This site on coproheme decarboxylase from Geobacillus kaustophilus poses a mixed chemical problem: a binder must accommodate several arginines, exposed backbone groups and patches of nonpolar surface all at once.

Target: MSEAAQTLDGWYCLHDFRTIDWSAWKTLPNEEREAAISEFLALVDQWETTESEKQGSHAVYTIVGQKADILFMILRPTLDELHEIETALNKTKLADYLLPAYSYVSVVELSNYLASGSEDPYQIPEVRRRLYPILPKTNYICFYPMDKRRQGNDNWYMLSMEQRRELMRAHGMTGRKYAGKVTQIITGSVGLDDFEWGVTLFSDDALQFKKLVYEMRFDEVSARFGEFGSFFVGTRLSVEKVPSFFHV

Starting minibinder: RRRERIRRDLRAVRRLARIIIRYPGDFDAYADFEEDSERVLKDGTEEEKRIARRLRREVDEFFQ

The two are predicted to dock like this:
Amino acid sequence: MSEAAQTLDGWYCLHDFRTIDWSAWKTLPNEEREAAISEFLALVDQWETTESEKQGSHAVYTIVGQKADILFMILRPTLDELHEIETALNKTKLADYLLPAYSYVSVVELSNYLASGSEDPYQIPEVRRRLYPILPKTNYICFYPMDKRRQGNDNWYMLSMEQRRELMRAHGMTGRKYAGKVTQIITGSVGLDDFEWGVTLFSDDALQFKKLVYEMRFDEVSARFGEFGSFFVGTRLSVEKVPSFFHV
Amino acid sequence: RRRERIRRDLRAVRRLARIIIRYPGDFDAYADFEEDSERVLKDGTEEEKRIARRLRREVDEFFQ
């Protein structure tokens, strides 16, 4: 029987991109803005507690450009928990000023391109760290959704496992040049969102995003099959910076 | 005992080498592998250093 490539699946992931309604926000009295920010920070404190207990992770970034203004990236063991967090955020006063921009629902994923060994990979500590990551606290983030083309003879899902493995081996060779400079979280979204994968990159040097993605475009897998959605690039909004960011 | 940390590092290096070969798109595993193996190469016994060098060659050859 022909079998789909096996995946290892970790936490559920929500990328929640919002546009900040600055004009409306500026019309609030200062005391109401301060109260809204205090309410929001109490919610973020709950996220910090969950992360410290290793039951999830989160990241908050402000987005450069006009496609969005702020990103909430949330990792949790279940889809129900993601929806509860999203609902709790939407019930805050601050969220009255957070208009929808984009969202992406996915699952942290490792794709297995080799035949299975005898050991349960979910018991390997290094595998668990990839599947249940604590998100990096780097200065910059880059997110883009992507597909692998299914057009004519360039149909990713019609390739043999050996062909996919070789293409991904070569792609990994390019990626390893950026090990330590860029952290990559790959999420699978087939059946969950409009693209097949979400790629999230973290770095303290935003130029590394351009260098990595540009170089990867010359890899056969990317050149033949890679189709990307919109790119979102952001700067970290740490908890201590939230009041000043929203101050007007 | 002698460096329970170095013995743990070497076990991690073995597992990371396997992860890199098995999941070649996960280049973050390579970052951890390089860091952990460097500690073994610096502070390990001669036998531990030999194992770490062999694992580094294996990973390098996989990408050739």

All structures here, and all gains, losses and unchanged results, come from computation rather than measurement. Each variant is made from the template, the best design so far, and compared with it. The binder has 64 residues and three helices; residues numbered above 100 belong to the target.

## Variant 1

What does R15N+D32E, in helices 1 and 2, do?

Prediction: Essentially no change, so the template stays. N15 replaces the arginine's salt bridge to E126 with a hydrogen bond and no longer touches P125. E32 pairs with R129 and R130 just as the shorter aspartate does. Both positions keep their polar partners, which may explain the tie.

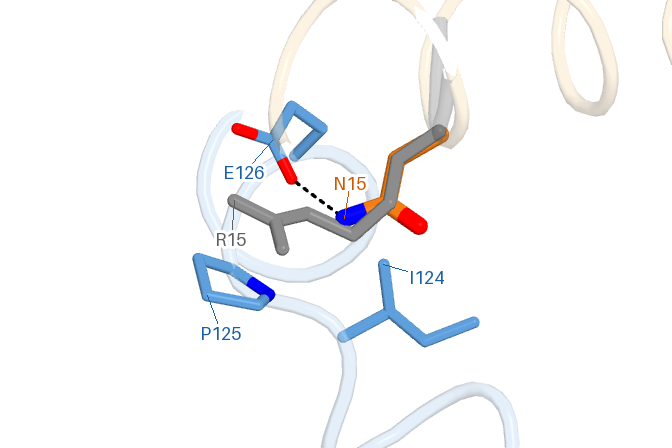
R15N beside target I124, P125 and E126, with the old side chain gray, the new one orange and target residues blue. Throughout, dashed lines are the polar contacts of just the one model drawn; the text follows the consensus of the predictions, so the two can differ.

## Variant 2

How does R22Y+Y23L+D26Y+D28Y, in and around the first loop, fare?

Prediction: A large loss. In the template, this stretch lies against L110, S111 and N112, forms a salt bridge with R130 and hydrogen-bonds to the Q184 backbone. The variant cannot be placed reliably on the target, so no particular contact or edit can be blamed.

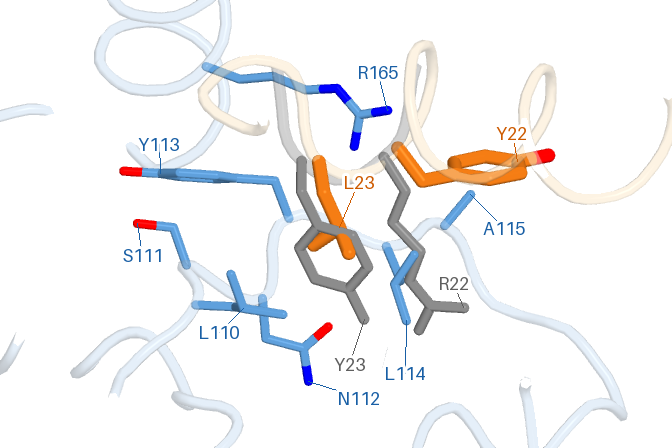
Y23L and R22Y near target L110, S111, N112 and L114.

## Variant 3

What follows from D9E+Y23D, in helix 1 and the loop?

Prediction: A loss. Position 9 has no lasting contact in either form. D23 hydrogen-bonds to the S111 backbone but gives up the tyrosine's packing against L110 and N112. The new bond probably does not repay that loss and the cost of partly burying a charge.

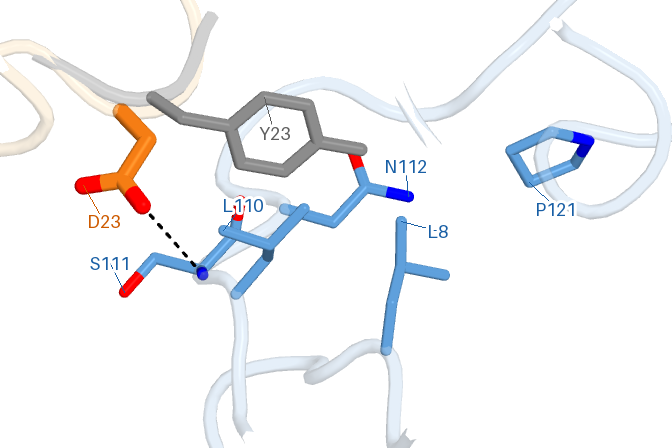
Y23D with target L110, S111 and N112.

## Variant 4

Does R22A+Y23N+D26P+D60E help or hurt?

Prediction: A loss is probable. A22 touches Y113 in place of N112, L114 and S116, while N23 reaches only S111. P26 cannot keep the salt bridge to R130, and neighboring G25 loses its backbone hydrogen bond to Q184. In helix 3, E60 preserves the pairing with R176, so the loop region seems the likelier cause.

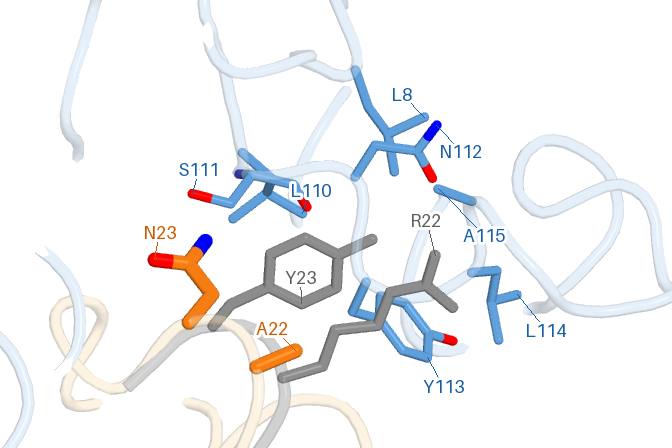
R22A and Y23N facing target S111, N112, Y113 and L114.

## Variant 5

What happens with R15L+R22P+F63Y+Q64R, in helix 1 and at the C-terminus?

Prediction: The loss is large. The binder shifts, L15 cannot form a salt bridge with E126, and L16 and I19 lose their packing there. Positions 63 and 64 also lose their backbone hydrogen bonds to R169. Proline may distort the end of helix 1, although its effect is not isolated.

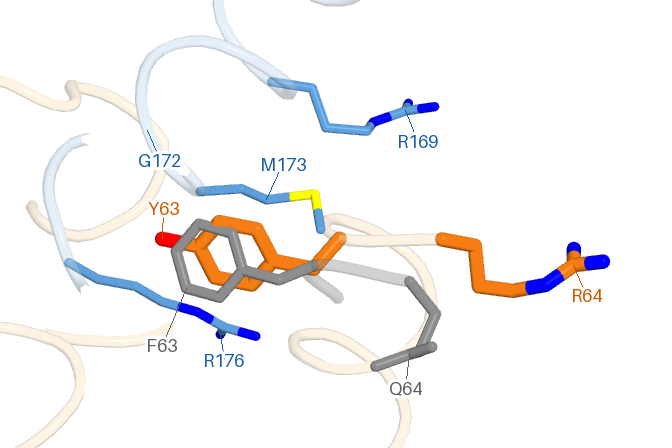
F63Y and Q64R beside target R169, G172, M173 and R176.

## Variant 6

How does Y23L+F63Y compare with the template?

Prediction: It brings a loss. L23 keeps S111 but exchanges L110 and N112 for Y113 and L114, and the bond from G25 to Q184 disappears. Y63 adds only a hydroxyl, yet loses the G172 contact and the backbone hydrogen bond to R169. Either edit could be responsible.

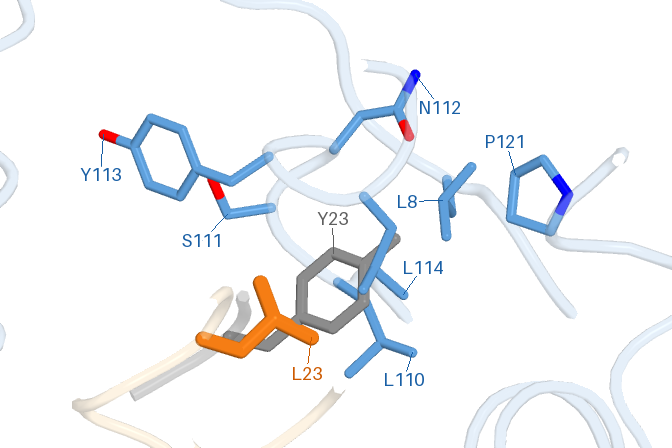
Y23L among target L110, S111, N112, Y113 and L114.

## Variant 7

What comes of I21L+F63W, in helices 1 and 3?

Prediction: A loss. Whereas I21 only grazes L114, L21 makes a backbone hydrogen bond to R165, and W63 keeps all the phenylalanine's partners. These contacts do not explain the result. Elsewhere, F27 trades Y178 and V182 for M216, but it also does so in the neutral variant 1.

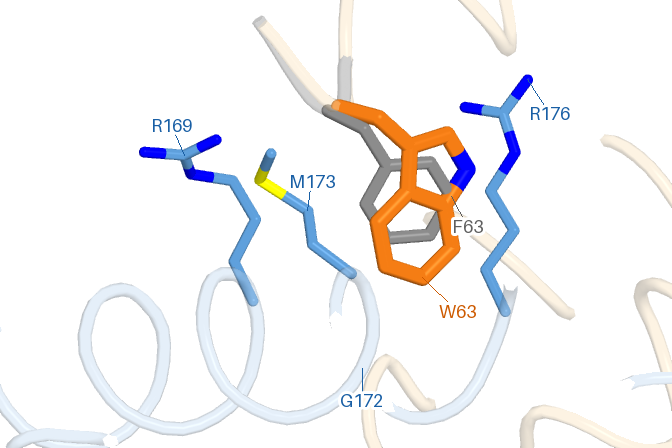
F63W against target R169, G172, M173 and R176.

## Variant 8

What is the effect of Y23Q+D26A+D28N+Q64R?

Prediction: The combination gives a loss. Q23 leaves N112 but bonds to the S111 backbone, and N28 and R64 retain their predecessors' hydrogen bonds. In the loop, A26 gives up both L110 packing and the R130 salt bridge, a plausible cost that cannot be separated from the other edits.

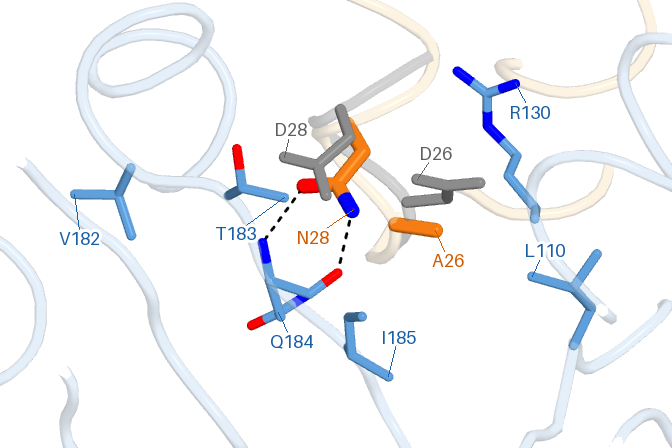
D28N and D26A near target L110, R130, T183 and Q184.

## Variant 9

Where does R15Y+I21R+Y23I+F27L leave the design?

Prediction: With a large loss. At the start of helix 2, F27 fits among G175, Y178, V182, Q184 and L212. L27 reaches only G175 and Q184, suggesting an underfilled pocket. Other changes may contribute: Y15 exchanges the E126 salt bridge for a hydrogen bond to E119, I23 trades N112 for L114, and R21 finds no stable partner.

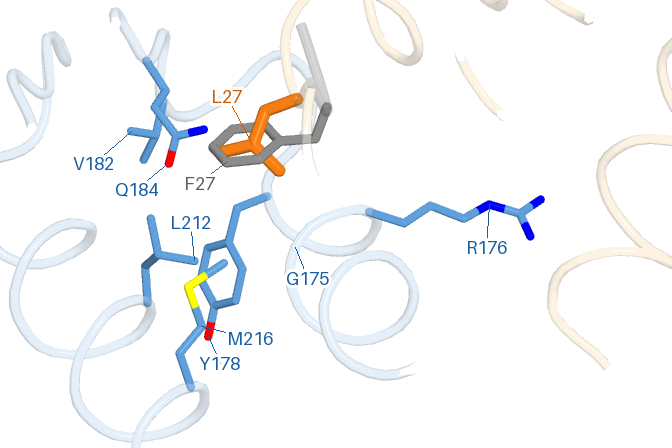
F27L with target G175, Y178, V182, Q184 and L212.

## Variant 10

How do the two asparagines of R15N+D28N fare?

Prediction: A gain, and this becomes the template. N15 again replaces the E126 salt bridge with a hydrogen bond. In helix 2, N28 keeps the aspartate's hydrogen bonds and adds packing against Q184, while R22 gains a backbone bond with Y113. A neutral amide may be easier than a carboxylate to bury against a strand, though neither edit is tested alone.

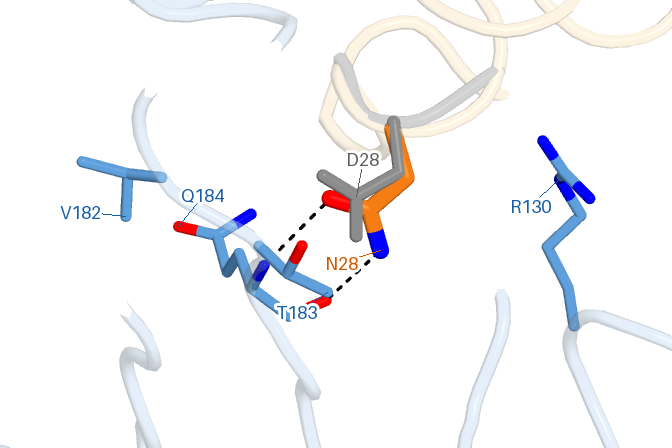
D28N beside target R130, T183 and Q184.

## Variant 11

Does Y23N+E48Q+D60E+Q64R help or hurt?

Prediction: It yields a gain, and all four edits carry forward. N23 covers less surface than tyrosine, but keeps L110 and hydrogen-bonds to the S111 backbone. R64 makes a backbone bond to R169, which Q64 only brushes in the preceding template. E60 maintains the R176 salt bridge, and position 48 in helix 3 stays out of steady contact. Y23N, D60E and Q64R all occur in earlier discarded variants, so context appears to matter.

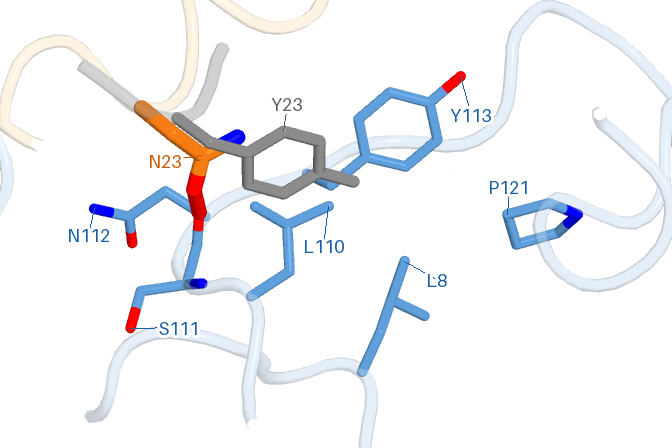
Y23N near target L110, S111 and N112.

## Variant 12

What does R18T+Y30D, in helices 1 and 2, do?

Prediction: There is a slight gain, and both edits join the template. T18 gives up the arginine's contact with S116. D30 loses the tyrosine's packing against A179 but stays against R176 and adds a salt bridge to it. That charge pairing may just outweigh the lost contacts.

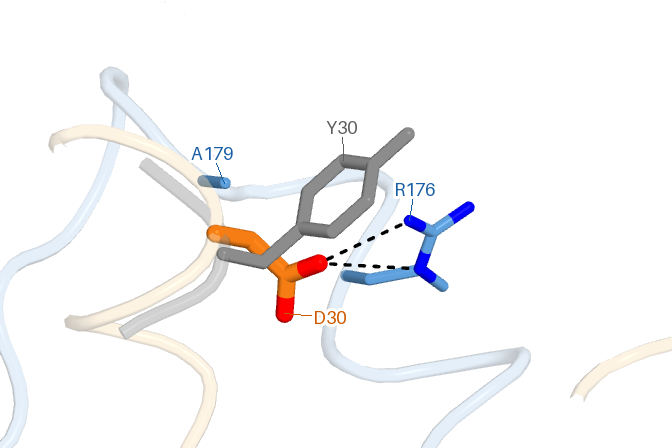
Y30D with target R176 and A179.

## Variant 13

What follows from D30W+K42E, both in helix 2?

Prediction: A loss, leaving the template as it is. W30 still rests against R176 but cannot pair with its charge, and F62 loses its backbone bond to R169. Position 42 has no regular partner before or after, which points toward position 30 as the cause.

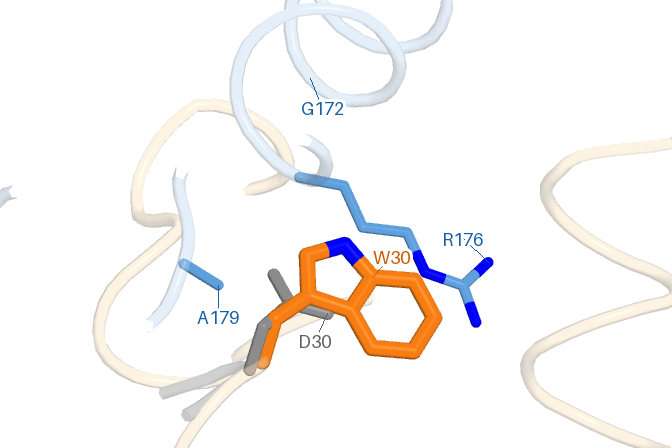
D30W beside target G172, R176 and A179.

## Variant 14

How does R22A+F27I+N28D+D30Y compare?

Prediction: The result is a loss. I27 misses the phenylalanine's contacts with R176, Y178 and V182, and Y30 offers R176 a hydrogen bond instead of a salt bridge. A22 still touches Y113, and D28 keeps the Q184 backbone bond while adding R130 and T183 contacts. Poorer pocket filling and the lost charge pair are plausible causes.

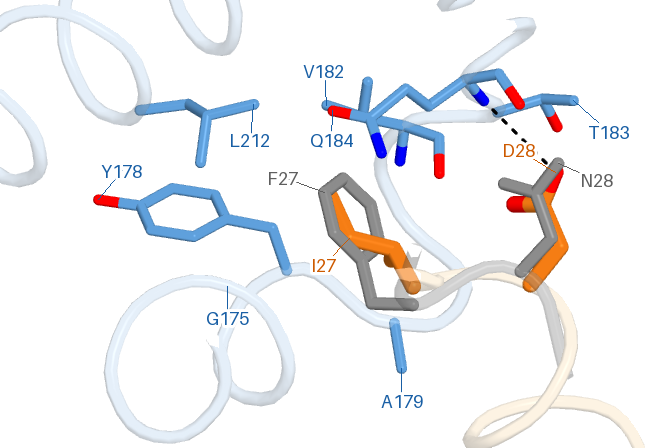
F27I and N28D among target Y178, V182, T183, Q184 and L212.

## Variant 15

What happens with N15F+F27A?

Prediction: A large loss. F15 remains against I124 and E126 but lacks the asparagine's hydrogen bond. A27 touches only A179, leaving the rest of the pocket vacant. Together with variants 9 and 14, this suggests that the ring at 27 matters, although it is never replaced alone.

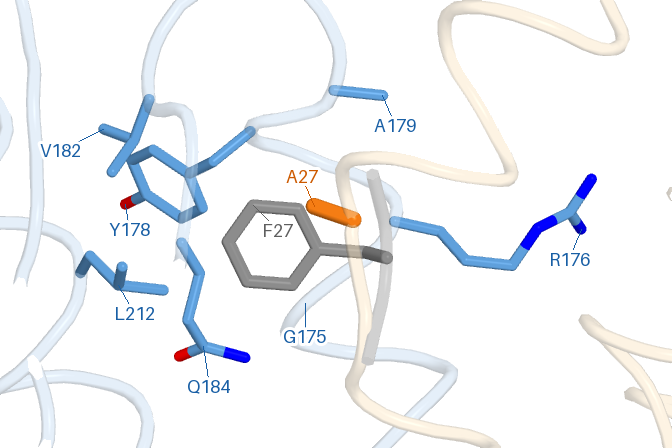
F27A with target G175, Y178, A179, V182, Q184 and L212.

## What the target wants

The best design is variant 12, a large predicted gain over the start, with a confidently modelled interface. It carries R15N+R18T+Y23N+D28N+Y30D+E48Q+D60E+Q64R.

Final sequence: RRRERIRRDLRAVRNLATIIIRNPGDFNADADFEEDSERVLKDGTEEQKRIARRLRREVEEFFR

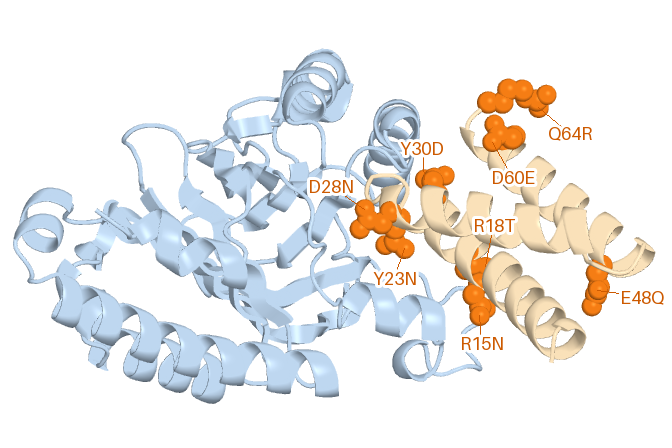
The final complex, with the target pale blue, the binder pale orange and side chains that differ from the start as orange spheres.

The predictions favor phenylalanine at two positions: 27, in the pocket lined by Y178, V182 and L212, and 63, over G172 and M173. Around them they favor small neutral amides, with N15 bonding to E126, N23 to the S111 backbone and N28 to the Q184 backbone. Acidic side chains meet the arginines, D30 and E60 at R176 and D32 at R129 and R130. L16 and I19 supply packing along helix 1, while the binder's backbone holds Q184 through G25 and R169 through F62 and F63.

The predictions disfavor smaller aliphatic residues at 27, tyrosine or tryptophan at 63, aromatic replacements for D30, and prolines or several bulky edits in the stretch from 22 to 28. Since every variant combines edits, these preferences are inferences, best applied in the context of this interface.